The target, a bacterial serine acetyltransferase: MWTLLKEDWKTYQRPLLAQGFWALQIHRFGTGRLRFRSKLIRVPWGIVLQLLIKMSEILFGIYLGKDARIGRRFRIEHFGTIIVHNRAIIGDDVTIRQGVTIGMRSVERALEAPVIGSRVEIGAGAKILGNVRVGDDSAIGANAVVLQDVPPHSLAVGVPAIIKPRRGAGTPAEAAALG

The starting design, a 70-residue minibinder: DEEKKKYLKAMSDVLDDALNGNMDDEDAYDRYFLLAQEFSLKFPDVEFVALFDLPEYQEFKKKVAEREAQ

Predicted structure:
Amino acid sequence: MWTLLKEDWKTYQRPLLAQGFWALQIHRFGTGRLRFRSKLIRVPWGIVLQLLIKMSEILFGIYLGKDARIGRRFRIEHFGTIIVHNRAIIGDDVTIRQGVTIGMRSVERALEAPVIGSRVEIGAGAKILGNVRVGDDSAIGANAVVLQDVPPHSLAVGVPAIIKPRRGAGTPAEAAALG
Amino acid sequence: DEEKKKYLKAMSDVLDDALNGNMDDEDAYDRYFLLAQEFSLKFPDVEFVALFDLPEYQEFKKKVAEREAQ
């Protein structure tokens, strides 16, 4: 998708130098395999993809699951210890930071993954775990552990996260609190 | 409009095919995702994640989970 690549390029200030940009391009490359029904194309493509994903884990500390469904203008600020589950669904204009886990709650429930709405800001080190829905225009504080649904226009902070109204969207204080 | 209805019908048809046994459930998830991605790219006012909140998609997920639990 030329549109996705153009938007990703514009999303990052220096895309060629941003580890998050490259991790995202690897993921978008992997999604391309789904256009083909032939296993003669999909299986070799998937093997190359898994090698690239492993390299992203080693070089950047970023794991974007090959089957994660990631929307437009996905912004990864910084790098390191970032994990996005294979079954996660992520909307448009979402920002994540270093140390973020969007994943499973337990190995017994490995297929339960979060759904993140659009325009969500996820602070450094936050853990969003299990079958939870984060509503549009919400923010997740740094190091918060989110184990329950977050309504739209809300702020989730703490361990376990407590839901508050989001009142400081876009302020320097909020930006600092997200890390 | 007419083109948006085409996308919604195509997405619905994919889920119906899987429920009728004409398509593997994983193939249906993949096809639905590709259609949702195309739809949201072509029509900027259509939110990608909202297409996964649609009642028909949620019902499909529920039926697949019920089959896997048996």
């Amino acid at each position: 998708m030329w549109t996705l690549l153009k938007e990703d390029w514009k999303t990052y200030q220096r895309p060629l130098l941003a580890q998050g940009f490259w991790a995202l391009q690897i993921h978008r490359f992997g999604t391309g395999r789904l256009r083909f029904r032939s296993k003669l194309i999909r299986v070799p493509w998937g093997i190359v993809l898994q090698l690239l994903i492993k390299m992203s884990e080693i070089l950047f500390g970023i794991y974007l699951g090959k089957d994660a469904r990631i929307g437009r203008r996905f912004r990864i600020e910084h790098f390191g210890t970032i994990i996005v589950h294979n079954r996660a669904i992520i909307g448009d204009d979402v920002t994540i930071r270093q140390g973020v886990t969007i994943g499973m709650r337990s190995v017994e429930r490995a297929l339960e993954a979060p759904v993140i709405g659009s325009r969500v800001e996820i602070g450094a080190g936050a853990k969003i775990l299990g079958n939870v829905r984060v509503g549009d225009d919400s923010a997740i504080g740094a190091n918060a552990v989110v184990l329950q649904d977050v309504p739209p226009h809300s702020l989730a902070v703490g361990v376990p996260a407590i839901i508050k109204p989001r009142r400081g969207a876009g302020t320097p204080a909020e930006a600092a609190a997200l890390g | 409009d007419e083109e948006k209805k085409k996308y919604l019908k195509a997405m619905s048809d994919v889920l119906d095919d899987a429920l009728n046994g004409n398509m593997d459930d994983e193939d249906a998830y993949d096809r639905y995702f590709l259609l949702a991605q195309e739809f949201s790219l072509k029509f900027p006012d259509v939110e990608f994640v909202a297409l996964f909140d649609l009642p028909e998609y949620q019902e499909f997920k529920k039926k697949v989970a019920e089959r896997e639990a048996q």

The site on the target combined a helical patch, including Leu4, Thr31, Leu34, Arg35 and Arg42, with loops bearing Arg69, Arg72, Arg87, Ile89, Gly91, Leu111, Gly117, Arg119 and Arg133. The starting binder met it through helices 2 and 3 and the loop between them. All structures and outcomes here were computed, and none was measured.

## Round 1: Position 53

Swapping Asp53 to Glu in the binder's helix 3 was predicted to be harmless, but no gain. Both acids formed a salt bridge with target Arg133. The longer Glu also lay against that arginine, while binder Val49 lost touch with target Gly117. The starting design remained the running best.

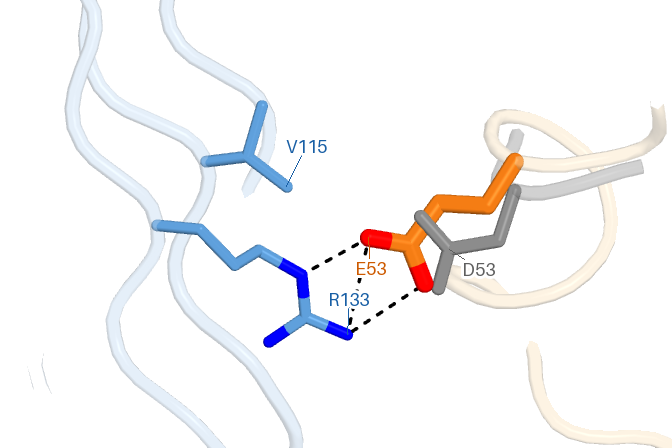
Asp53 to Glu near target Val115 and Arg133, with the old side chain gray, the new one orange and target residues blue. Each close-up shows one of several predicted models, with close polar atoms joined by dashes; the discussion ignores those that don't recur across predictions.

## Round 2: Positions 34, 37, 41 and 49

Leu34 to Met, Gln37 to Arg and Leu41 to Glu in helix 2, with Val49 to Phe in helix 3, made a far poorer predicted binder. The model could not place it reliably. Binder Leu34, Leu41 and Val49 had all made nonpolar contacts, and Gln37 had grazed target Arg35, where another positive charge might be repelled. No single swap could be blamed from this round.

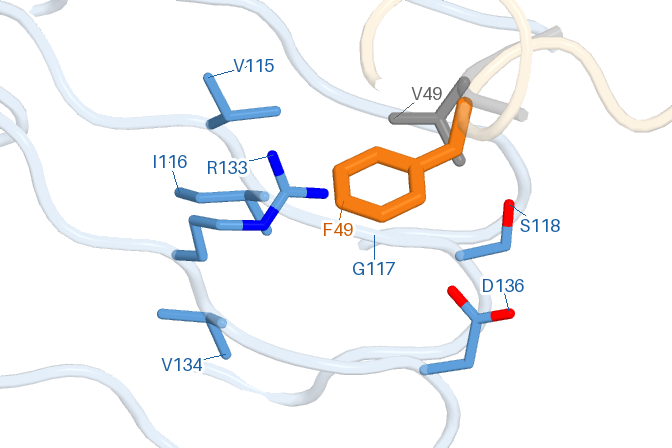
Val49 to Phe near target Ile116, Gly117 and Ser118.

## Round 3: Positions 31, 37, 38 and 53

The binder ranked far lower with Arg31 to Asp, Gln37 to Leu, Glu38 to Phe and Asp53 to Tyr. No dependable complex emerged. Removing Arg31 from helix 2 might have eased repulsion from target Arg37, but Tyr53 could not keep the salt bridge to target Arg133. The individual effects remained unknown.

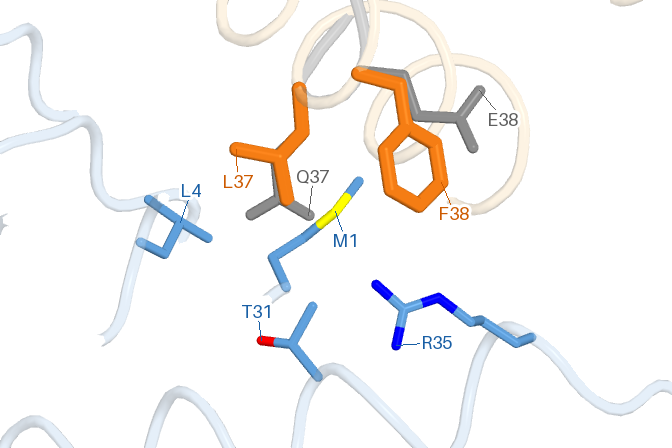
Gln37 to Leu and Glu38 to Phe, laid onto the earlier pose near target Leu4, Thr31 and Arg35.

## Round 4: Position 34

Leu34 to Ile left the binder's rank about unchanged. Either isomer rested on target Leu34 and Arg35, suggesting that this helix 2 position tolerated a different branching pattern. Elsewhere, binder Glu26 lost its salt bridge with target Arg87. The swap was not kept.

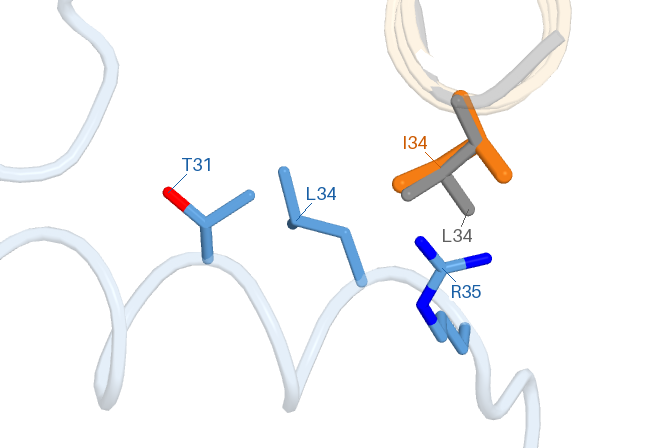
Leu34 to Ile beside target Thr31, Leu34 and Arg35.

## Round 5: Positions 29, 30, 33 and 49

Together, Tyr29 to Phe, Asp30 to Gln, Phe33 to Ile and Val49 to Asn were predicted to impair binding severely. The binder's placement became uncertain. The swaps removed the charge that paired with target Arg42, the ring that covered target Thr31, Leu34 and Arg69, and a nonpolar contact in helix 3. Any of these losses could have mattered.

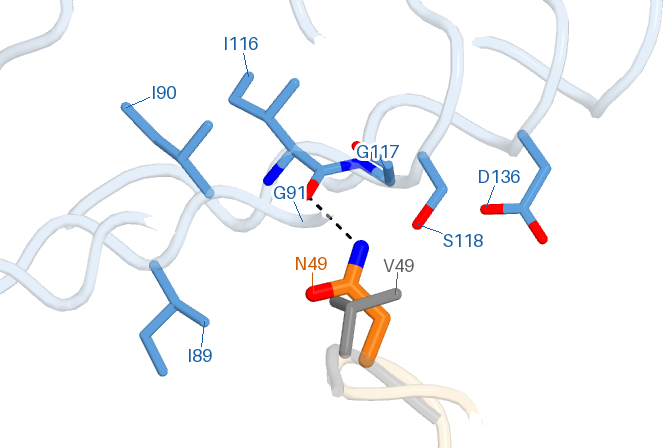
Val49 to Asn near target Ile89, Gly91 and Gly117.

## Round 6: Position 49

Val49 to Phe, now alone, made the design much less likely to bind, by the model. Valine had sat against target Gly91 and Gly117, and with Phe no reliable arrangement was found. Glycines let a partner approach the backbone closely, so the ring probably lacked room. This swap could have sufficed to explain round 2.

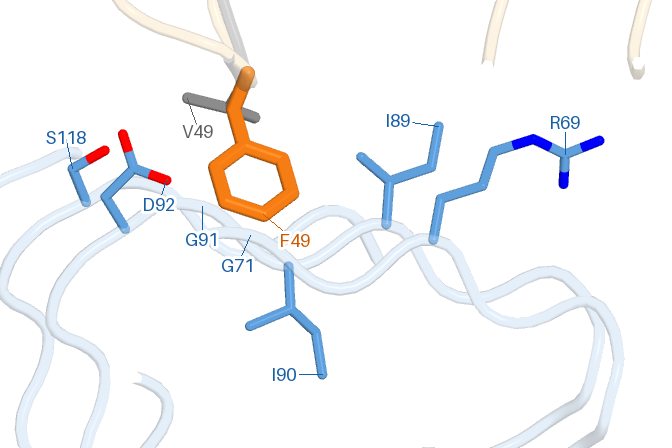
Val49 to Phe, laid onto the earlier pose near target Ile89, Gly91 and Ser118.

## Round 7: Positions 30, 33, 34 and 40

Asp30 to Tyr, Phe33 to Leu, Leu34 to Arg and Ser40 to Asp, all in helix 2, were jointly predicted to be very harmful. The model settled on no trustworthy complex. Plausible causes included losing the salt bridge to target Arg42, shrinking the side chain at 33, and placing a positive charge beside target Arg35.

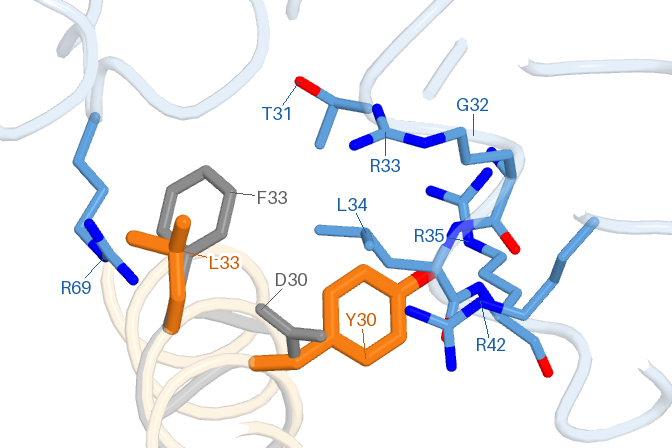
Asp30 to Tyr and Phe33 to Leu, laid onto the earlier pose near target Thr31, Leu34, Arg42 and Arg69.

## Round 8: Position 48

With Phe48 to Leu in helix 3, the design ranked about level with the running best. The ring had lain over target Arg69 and Gly71, whereas Leu only brushed Gly71 and its surroundings. Binder Phe33 also lost contact with target Leu34. These losses cost surprisingly little, but Phe48 stayed.

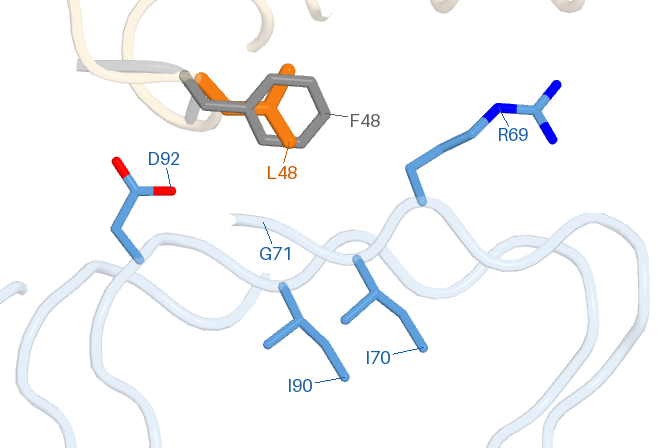
Phe48 to Leu near target Arg69, Gly71 and Asp92.

## Round 9: Position 49

Val49 to Leu gave a poorer predicted binder. The fit against target Gly91 and Gly117 gave way to an uncertain placement. Since Leu is as nonpolar as Val but longer, size again seemed the likely problem.

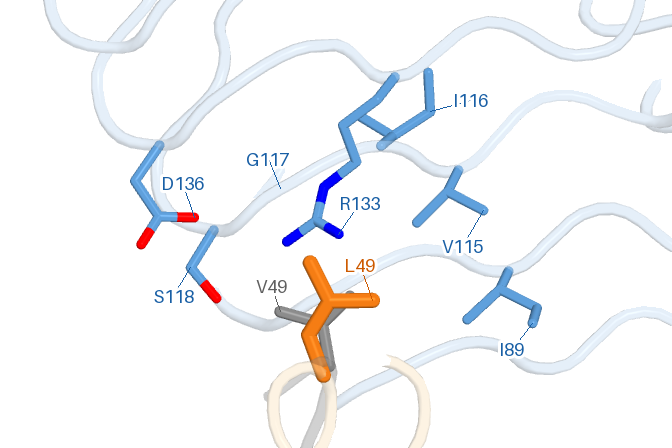
Val49 to Leu near target Ile89, Gly117 and Arg133.

## Round 10: Position 26

Glu26 to Tyr in helix 2 was predicted to improve binding. The acid had formed a salt bridge with target Arg87, while the ring lay against both Arg87 and Leu111. An exposed ion pair competes with water, so covering nonpolar surface may have been worth more. This design became the running best.

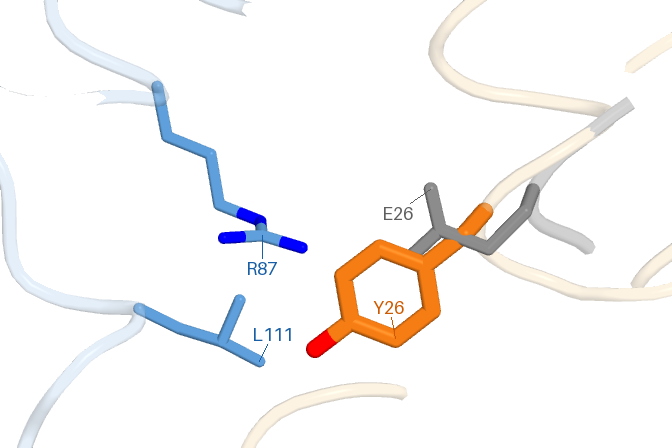
Glu26 to Tyr beside target Arg87 and Leu111.

## Round 11: Position 47

Glu47 to His, in the loop before helix 3, ranked lower. Glu had paired with target Arg119 despite lying near the like charge of Asp136. His made no lasting contact, suggesting that the salt bridge outweighed the repulsion.

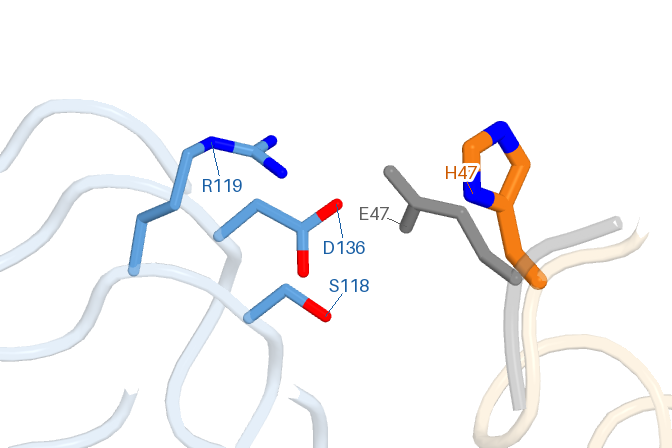
Glu47 to His near target Ser118, Arg119 and Asp136.

## Round 12: Position 41

The model judged the binder less likely to bind after Leu41 to Glu. This helix 2 leucine had nestled against target Thr3, Leu4 and Arg72, and Glu held none of them. Even beside an arginine, the position appeared to need nonpolar bulk.

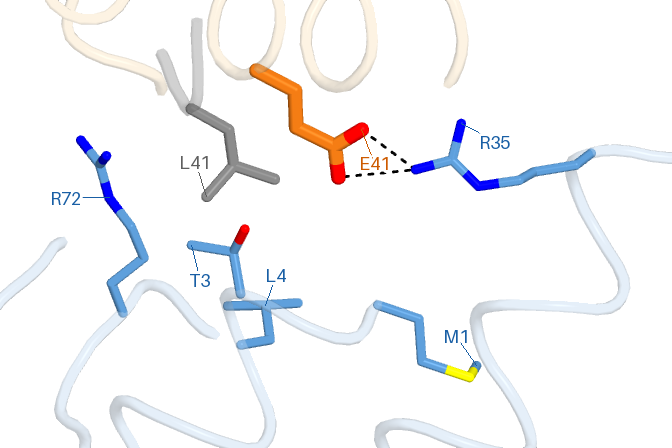
Leu41 to Glu near target Thr3, Leu4 and Arg72.

## Round 13: Position 47

Shortening Glu47 to Asp was predicted to be very harmful. The complex could no longer be modelled with confidence. Asp kept the charge but perhaps could not reach target Arg119 while still being repelled by Asp136.

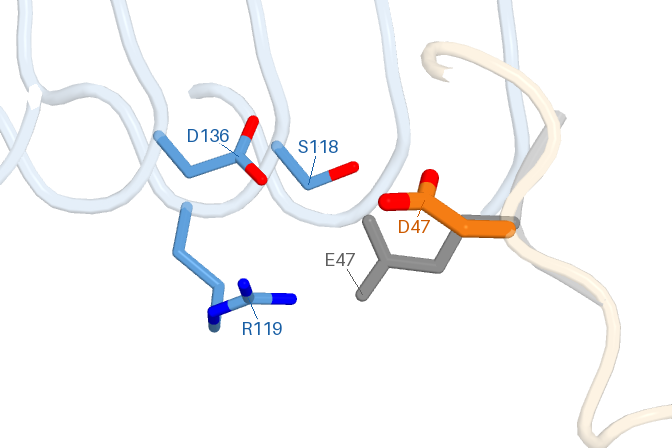
Glu47 to Asp, laid onto the earlier pose near target Arg119 and Asp136.

## Round 14: Positions 29, 47, 49 and 52

Tyr29 to Leu, Glu47 to Asp, Val49 to Pro and Phe52 to His together ranked below the running best. Asp47 lacked the bridge to target Arg119 and remained near Asp136, a likely cost. Pro49 kept both glycine contacts, His52 still met target Ile89, and Leu29 gained a backbone hydrogen bond to target Arg69 and contact with Leu111. The contacts left unclear why this set fared less badly than Asp47 alone.

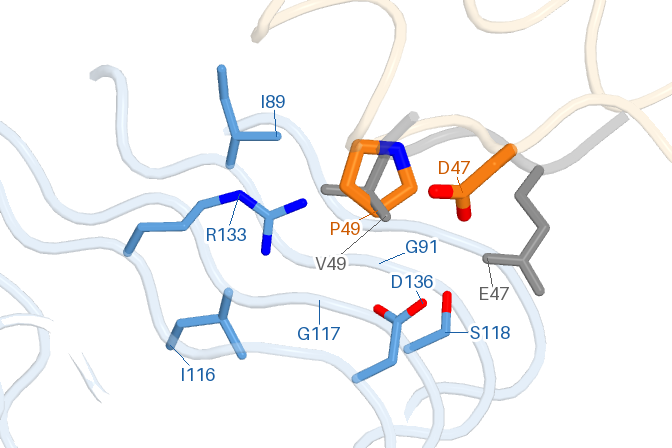
Val49 to Pro and Glu47 to Asp near target Gly91, Gly117 and Asp136.

## Round 15: Positions 34, 49, 61 and 65

Leu34 to Ile, Val49 to Ala, Lys61 to His and Ala65 to Val yielded a better predicted binder. Ile34 kept the old contacts, and Ala49 retained only target Gly117. Helix 4, previously hardly engaged at these positions, now did more: His61 lay against target Leu111 and hydrogen-bonded to its backbone, and Val65 met Leu111 and Glu112. Binder Gln37 also engaged target Leu4 and Arg35, and Glu38 gained a salt bridge with Arg35. The wider interface plausibly helped, though no swap could be credited alone. All four entered the running best.

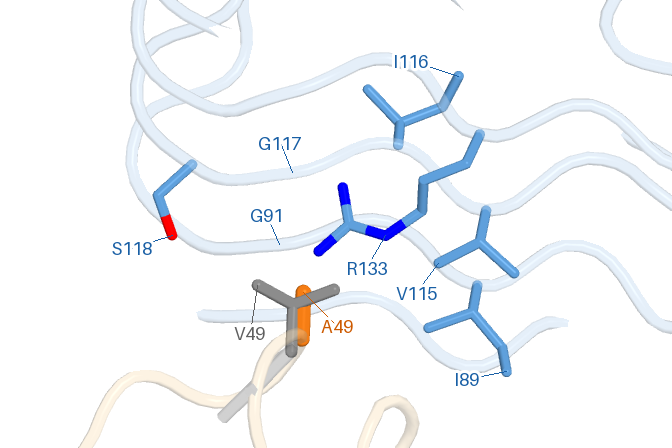
Val49 to Ala near target Ile89, Gly91 and Gly117.

## Round 16: Positions 37, 48, 52 and 68

Predicted binding was greatly impaired by Gln37 to Asn, Phe48 to Met, Phe52 to Leu and Glu68 to Pro. No convincing placement remained. Asn may have been too short to reach target Arg35, both helix 3 rings beside target Arg69 were gone, and Pro could have distorted helix 4 near target Leu111.

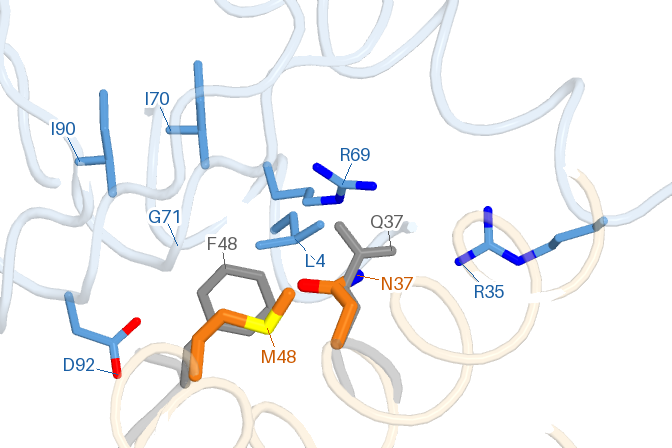
Phe48 to Met and Gln37 to Asn, laid onto the earlier pose near target Leu4, Arg35, Arg69 and Gly71.

## Round 17: Positions 21, 22, 29 and 46

Gly21 to Lys, Asn22 to Asp, Tyr29 to His and Val46 to Thr lowered the rank. The loop positions 21, 22 and 46 had little or no target contact before or after. His29 lost the hold that Tyr had on target Leu111, binder Tyr26 also let go of it, and Ala49 left target Gly117. These losses may have explained the decline.

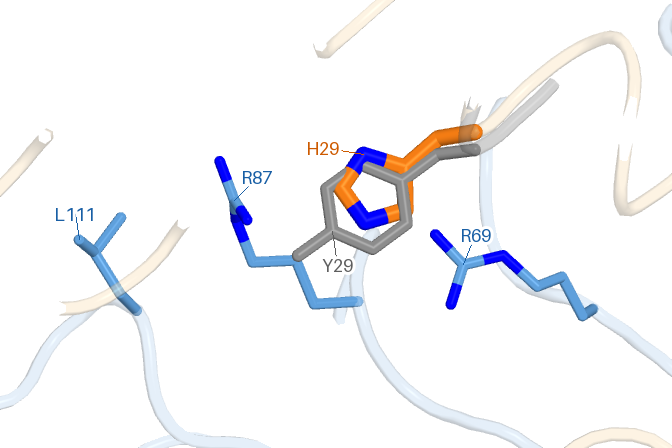
Tyr29 to His near target Arg69, Arg87 and Leu111.

## Round 18: Position 52

Phe52 to Tyr in helix 3 was predicted to be helpful. Phe had touched target Arg69 and Ile89, while Tyr kept only Ile89. The added hydroxyl showed no hydrogen bond, so the contacts did not explain the gain. The swap was kept.

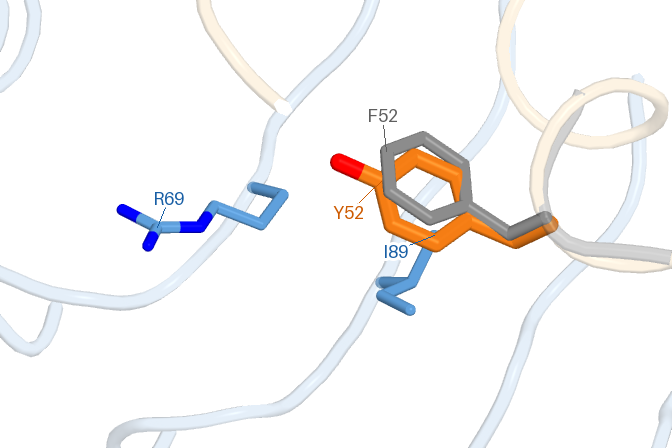
Phe52 to Tyr beside target Arg69 and Ile89.

## What the target wanted

The best design overall carried Tyr26, Ile34, Ala49, Tyr52, His61 and Val65. It ranked far above the start, with a confidently predicted interface.

Its sequence: DEEKKKYLKAMSDVLDDALNGNMDDYDAYDRYFILAQEFSLKFPDVEFAALYDLPEYQEFHKKVVEREAQ

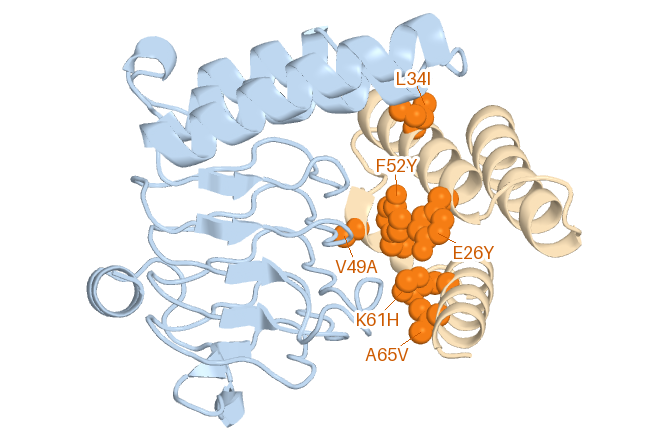
The whole final complex, with the target pale blue, the binder pale orange and the side chains that differ from the start as orange spheres.

The predictions favored Tyr at binder position 26 against target Arg87 and Leu111, and Tyr at 52 against Ile89. They favored nonpolar Leu41 by target Leu4, and accepted Leu or Ile at 34. Position 49, facing target Gly117, suited a small residue such as Val or Ala. Position 47 called for Glu, with the charge and reach to pair with target Arg119, while either acid served at 53 opposite Arg133.

Binder Asp30, Phe33 and Glu38 also carried the modelled interface, as did His61 and Val65 around target Leu111, though none was tested alone. Phe48 contributed contacts but tolerated Leu. The predictions argued against bulk at 49, an acid at 41, and a shorter or uncharged side chain at 47.